The target was a PadR N-terminal domain-containing transcription regulator from Bacteroidota.

Target sequence: MKKYQLGEFEEVVLLTICILNNDAYSIAIKDEIESRLARTVSMGALHTALVRLEDKGYLKSFAGESTEERAGRPKRYFKITSLGKKAMQHAKSTRDELWQAIPQTVWQANLATN

Starting minibinder sequence: MENLSREERRKLKRMLEIEFFELISDYLYSVFKEQAENGGKDTPEFRRKYSAGMQAFADFDELMKKLFGNE

Backbone model:
């Protein structure tokens, strides 16, 4: 039954990492989610999601070089794994199946059924 | 207080966010690495160190509201 487990926010994070491709570091992920989805993302919540996704084998991380914008600390970048892609595709497929199973009468609210 | 433009304030905010996130994230990844080397155990010491990092994120969010938010 349970093949892949992926929370809603975890799925959003994975999708965003795919969108950013080779530029997926923490604050970039946060900014992209907030910009595209108009939702606030706390640093702690994002960090927890990244760690859990990596622990599940859906992400890999590595330290990159410092940027010219600031001195010092290298950014940690994330890449989706083959397993992460499968988990994301499965979540989409499962949701699509449920959407397609909704009887059309649910959306026809102008009929007098009372 | 500073005579920074709207754009300059945005750049400063982003720069601080990046630097702080990476600093705390590096700390937390070292904590996670130590846990993995200890067999992945969920020890009280691991939880204390991880909680300290989460508190640091929360404290930083609060500070940024005071510096760049509507206070």

All structures and effects described here were predicted by a structural model, and none was verified by measurement.

## Design 1: Y29R

The Y29R variant, altered in binder helix 1, was predicted to bind more strongly than the starting design. The tyrosine had rested against target H47, V51, R76 and F78 and hydrogen-bonded to target E54. Arginine kept only the packing against R76 but formed a salt bridge with E54. That charge pair apparently outweighed both the lost packing and the nearby positive charge of R76. This variant became the template, the best design so far and the basis for further substitutions.

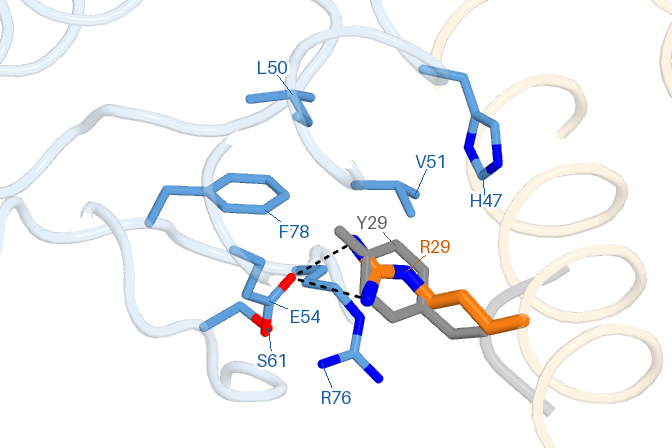
Y29R near target H47, V51, E54, R76 and F78, with the old side chain in gray, the new one in orange and target residues in blue. Throughout, dashed lines are the polar contacts of just the one model drawn; only those that persist from model to model count as bonds in the text.

## Design 2: A36K

For A36K, farther along helix 1, the model expected binding to hold. Alanine had made no lasting contact with the target, whereas the longer lysine formed a salt bridge with target D55. An exposed charge pair competes with water, which may explain why this one brought no clear gain. The template kept A36.

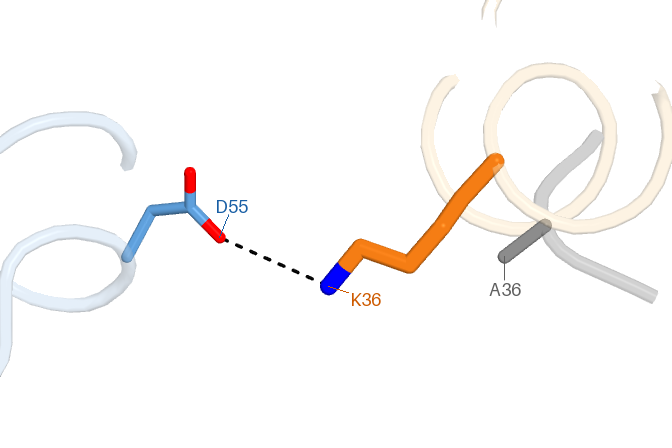
A36K beside target D55.

## Design 3: F60Y

With F60Y in helix 2, the computed bond with the target was weaker than in the template. Phenylalanine had leaned on target M43, and tyrosine did not maintain that contact. The added hydroxyl may have been poorly suited to a place beside the nonpolar methionine. The substitution was dropped.

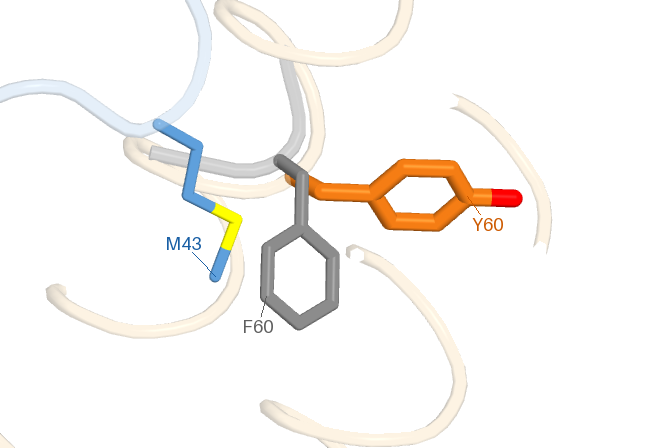
F60Y beside target M43.

## Design 4: E17Y

The E17Y variant, changed in helix 1, was predicted to bind less strongly than the template. Glutamate had lain against target I27 and M43, close to the like charge of target D31. Tyrosine kept both packing partners and removed the repulsion, so the contacts did not explain the loss. The template kept E17.

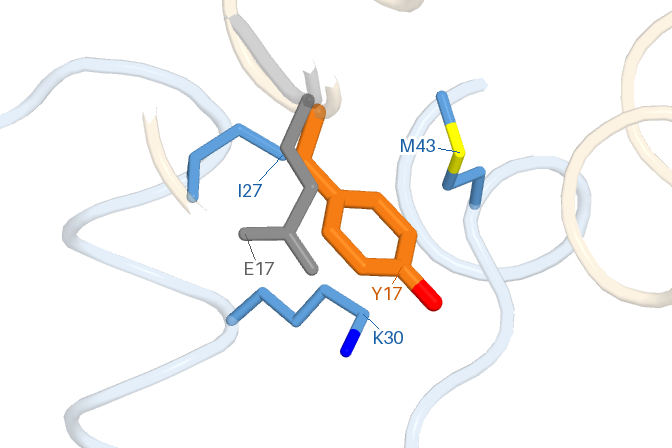
E17Y with target I27, K30 and M43.

## Design 5: F21M

For F21M in helix 1, the model expected little change in binding. Phenylalanine had nestled among target S26, I27, M43, L46 and H47, and methionine reached the same residues. Elsewhere, binder R14 lost its packing against target I27, and binder E22 lost its hydrogen bond to target S26. A flexible nonpolar chain seemed an adequate substitute for the ring in this largely hydrophobic site, but with no gain, F21 stayed.

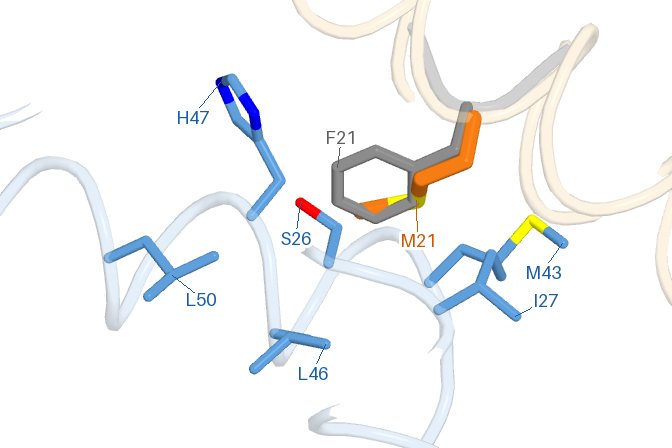
F21M among target S26, I27, M43, L46, H47 and L50.

## Design 6: E19I

With E19I in helix 1, the modelled bond with the target was about as strong as in the template. Glutamate had hydrogen-bonded to the backbone of R73 in a target loop, while isoleucine only grazed that residue. The hydrogen bond therefore seemed to contribute little. The template was unchanged.

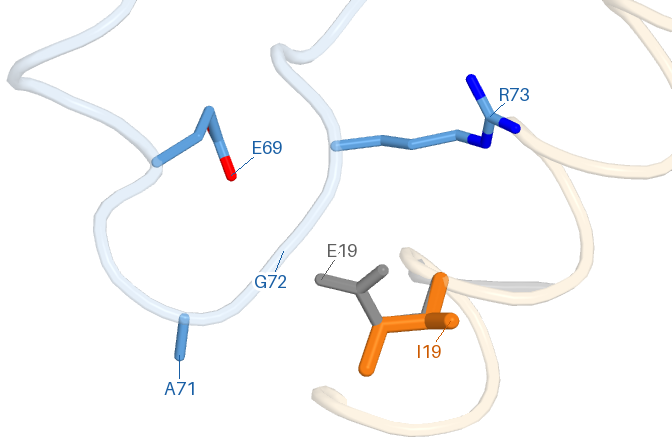
E19I near target E69, A71, G72 and R73.

## Design 7: F21W

The F21W variant was predicted to bind far less strongly than the template. The model could no longer place the binder on the target with confidence, so no new contacts could be assigned. The site formed by target S26, I27, M43, L46 and H47 had accepted both phenylalanine and methionine, suggesting that the double ring of tryptophan was too large. The substitution was discarded.

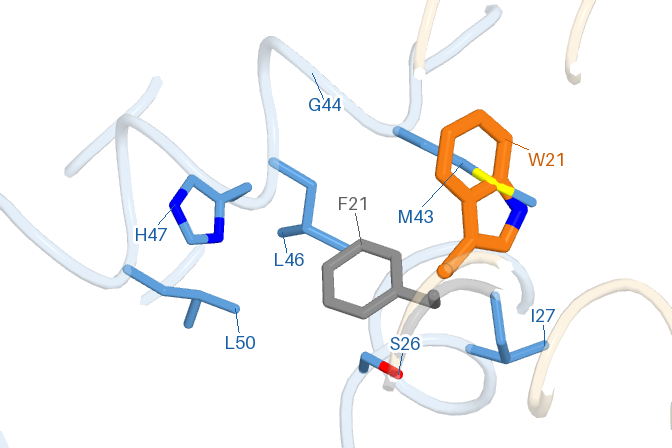
F21W laid onto the template's pose, among target S26, I27, M43, L46 and H47.

## Design 8: E17Q

For E17Q, the model expected binding to stay level. Glutamine, nearly the same shape as glutamate but neutral, preserved the packing against target I27 and M43 and removed the like charge near target D31. Shape thus appeared to matter more than charge at this position. The template again kept E17.

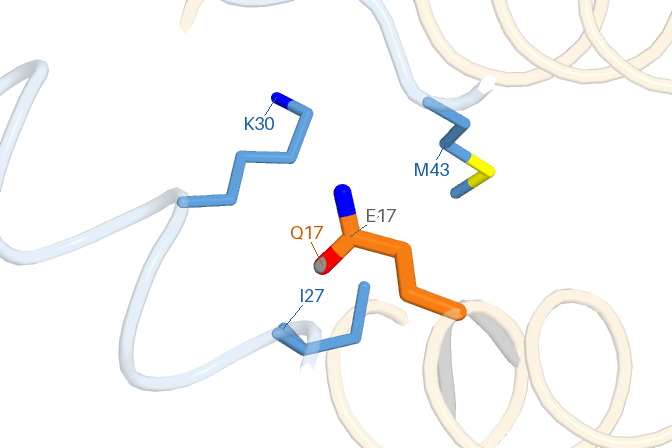
E17Q with target I27, K30 and M43.

## Design 9: E17I

In the E17I variant, the computed bond with the target was far weaker than in the template. Glutamate's nonpolar neighbours, target I27 and M43, might have been expected to suit isoleucine, yet no reliable binding arrangement emerged. Taken with the glutamine and tyrosine results, this suggested a need for a slender, flexible side chain, with neither a ring nor a branch next to the backbone. E17I was not carried forward.

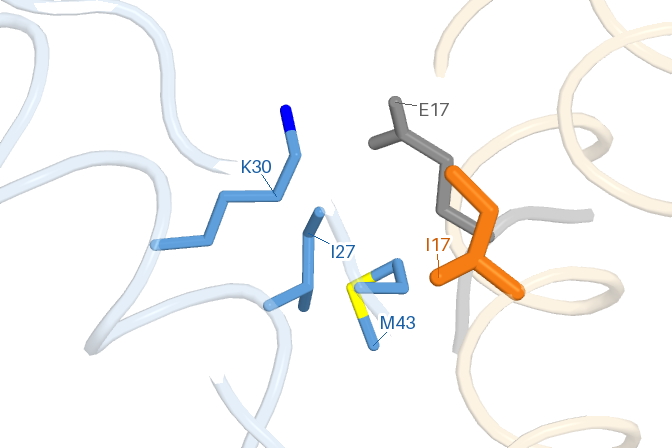
E17I with target I27, K30 and M43.

## Design 10: E17I, F21L and F60H

The variant combining E17I, F21L and F60H was predicted to bind far less strongly than the template. All three original side chains had touched target M43, and without them the binder's position became uncertain. E17I alone had caused a similarly large loss, so the separate effects of F21L and F60H remained unknown. None was kept.

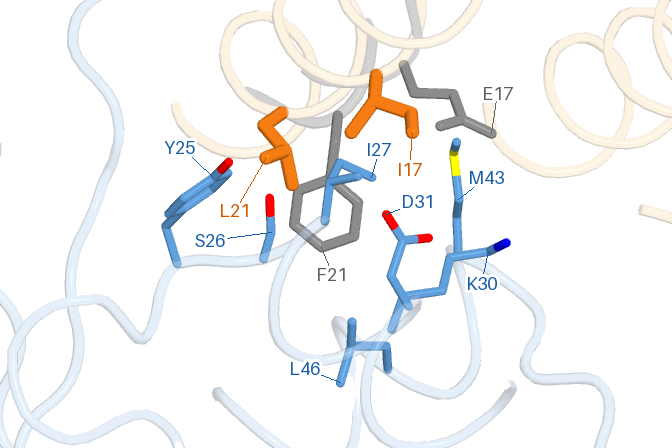
F21L and E17I laid onto the template's pose, near target S26, I27, K30, D31, M43 and L46.

## Design 11: D61A

For D61A in helix 2, the model expected binding to hold. Aspartate had formed a hydrogen bond with the backbone of target M43, while alanine had no consistent partner. That bond may have only just repaid the cost of drawing a charged group out of water. D61 stayed in the template.

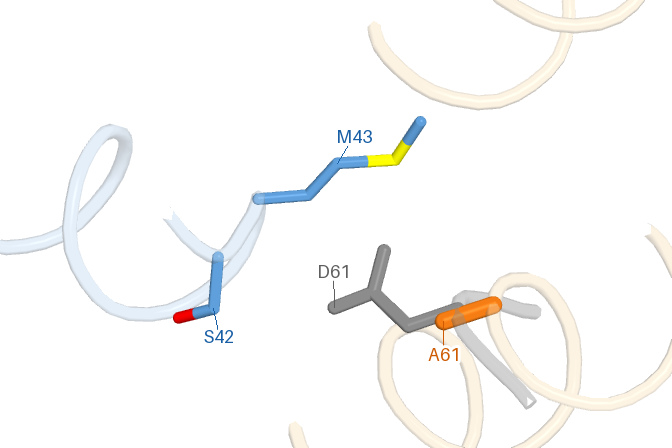
D61A beside target S42 and M43.

## Design 12: F21W, E22Q and F57W

With F21W, E22Q and F57W together, the predicted bond with the target was far weaker than in the template. In helix 1, F21 had filled the hydrophobic site, and E22 had hydrogen-bonded to target S26 and the backbone of target R76. In helix 2, F57 had covered target M43, G44 and H47. The variant yielded no trustworthy complex. Since F21W alone had been enough for such a loss, E22Q and F57W could not be judged. All three were dropped.

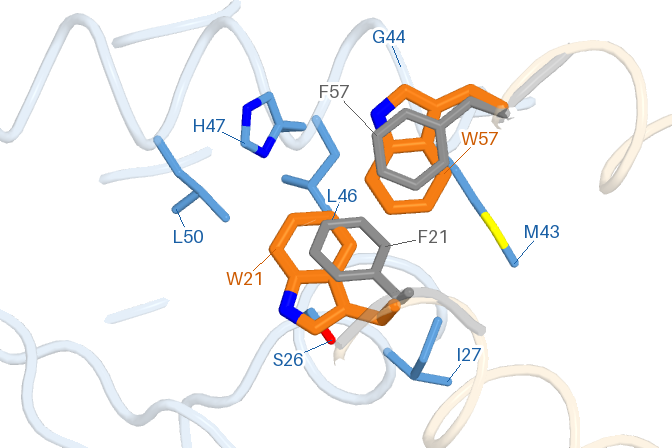
F21W and F57W laid onto the template's pose, near target I27, M43, G44, L46 and H47.

## Design 13: L23E

The L23E variant, changed in helix 1, was predicted to bind about as strongly as the template. Leucine had rested against target R73. Glutamate offered that arginine an opposite charge but simply packed against it too, without a salt bridge. The template kept L23.

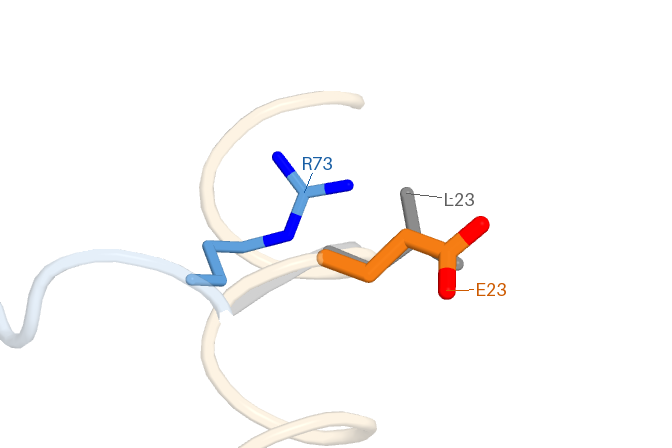
L23E beside target R73.

## Design 14: F60G

For F60G, the model expected binding to remain about the same. Removing the ring ended this position's contact with target M43, but binder F20 now packed against that methionine. This compensation, not seen with F60Y, may explain why glycine was tolerated when tyrosine was not. F60 was retained.

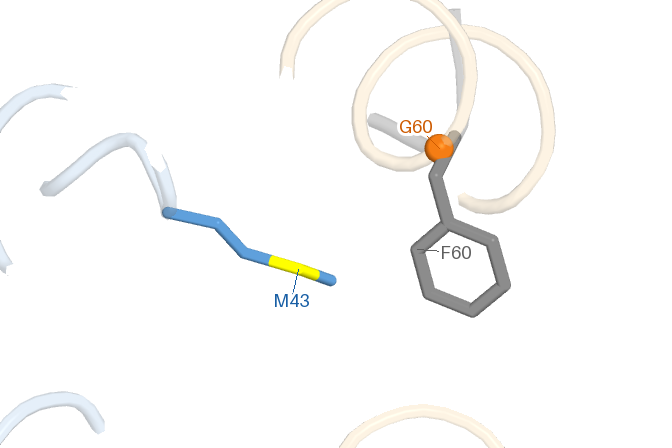
F60G beside target M43.

## Design 15: F32K

With F32K in helix 1, the modelled bond with the target was stronger than in the template. F32 had touched target V51 in the starting design but had no stable contact in the Y29R template. Lysine lay against V51 and formed a salt bridge with target D55. Its hydrocarbon stem and charged tip thus each found a partner, perhaps the advantage over A36K, which had supplied only the bridge. F32K joined Y29R in the template.

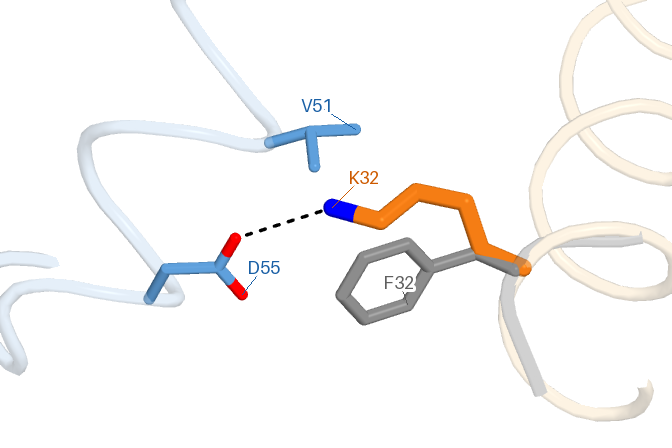
F32K with target V51 and D55.

## Design 16: R14H, I18L and R47M

The variant carrying R14H, I18L and R47M was predicted to bind more strongly than the updated template. In helix 1, R14 had hydrogen-bonded to target Y25, touched target I27 and formed a salt bridge with target D31. Histidine kept the first two contacts, replaced the bridge with a hydrogen bond and added packing against Y25. L18 lay against target Y25, I27 and K75, as isoleucine had. Position 47, in helix 2, made no lasting contact before or after.

Other contacts shifted too. Binder E17 and E19 gained salt bridges with target K30 and R70, respectively, although binder K13 came near the like charge of K30. Binder E22 and L23 lost their packing against target R73, and E22 also against target K75. The added packing and bridges may have driven the gain, but no single substitution could be credited. All three were kept.

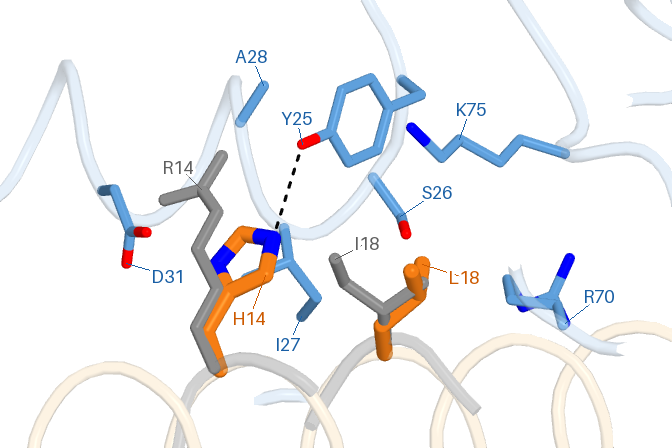
R14H and I18L near target Y25, I27, D31, R70 and K75.

## The final design and the target's preferences

The best design carried R14H, I18L, Y29R, F32K and R47M, and was predicted to bind far more strongly than the starting minibinder.

Final sequence: MENLSREERRKLKHMLELEFFELISDYLRSVKKEQAENGGKDTPEFMRKYSAGMQAFADFDELMKKLFGNE

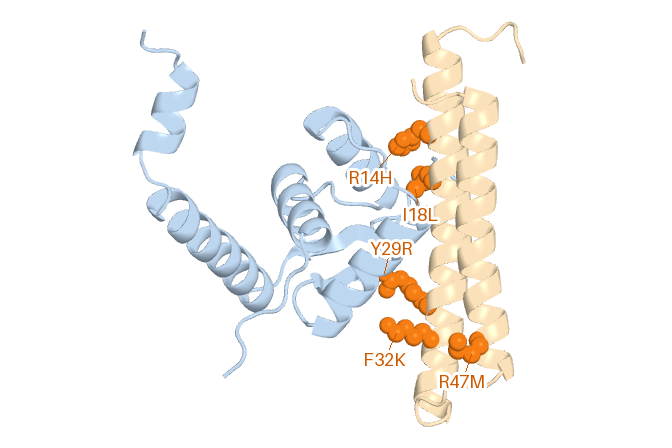
The final complex, with the target in pale blue, the binder in pale orange and the side chains that differ from the start as orange spheres.

The predictions favored a nonpolar centre, with binder F21 among target I27, M43, L46 and H47, and binder F57 and F60 against M43. Binder position 21 accepted phenylalanine or methionine, while position 17 did best with a slender glutamate or glutamine.

Around that centre, the predictions favored long, positive side chains at binder positions 29 and 32, facing target E54 and D55. At the other end, binder H14 and L18 suited the surface around target Y25 and I27, though they were tested only together with R47M. Binder E22 supplied hydrogen bonds whose worth was never isolated, and single substitutions at binder positions 19, 23, 36 and 61 made little difference.

The predictions argued against tryptophan at binder position 21, isoleucine or tyrosine at 17, and tyrosine at 60. Overall, they favored preserving the fit around target I27 and M43 while pairing positive charges with the target's acidic E54 and D55, using side chains that also packed against the surface.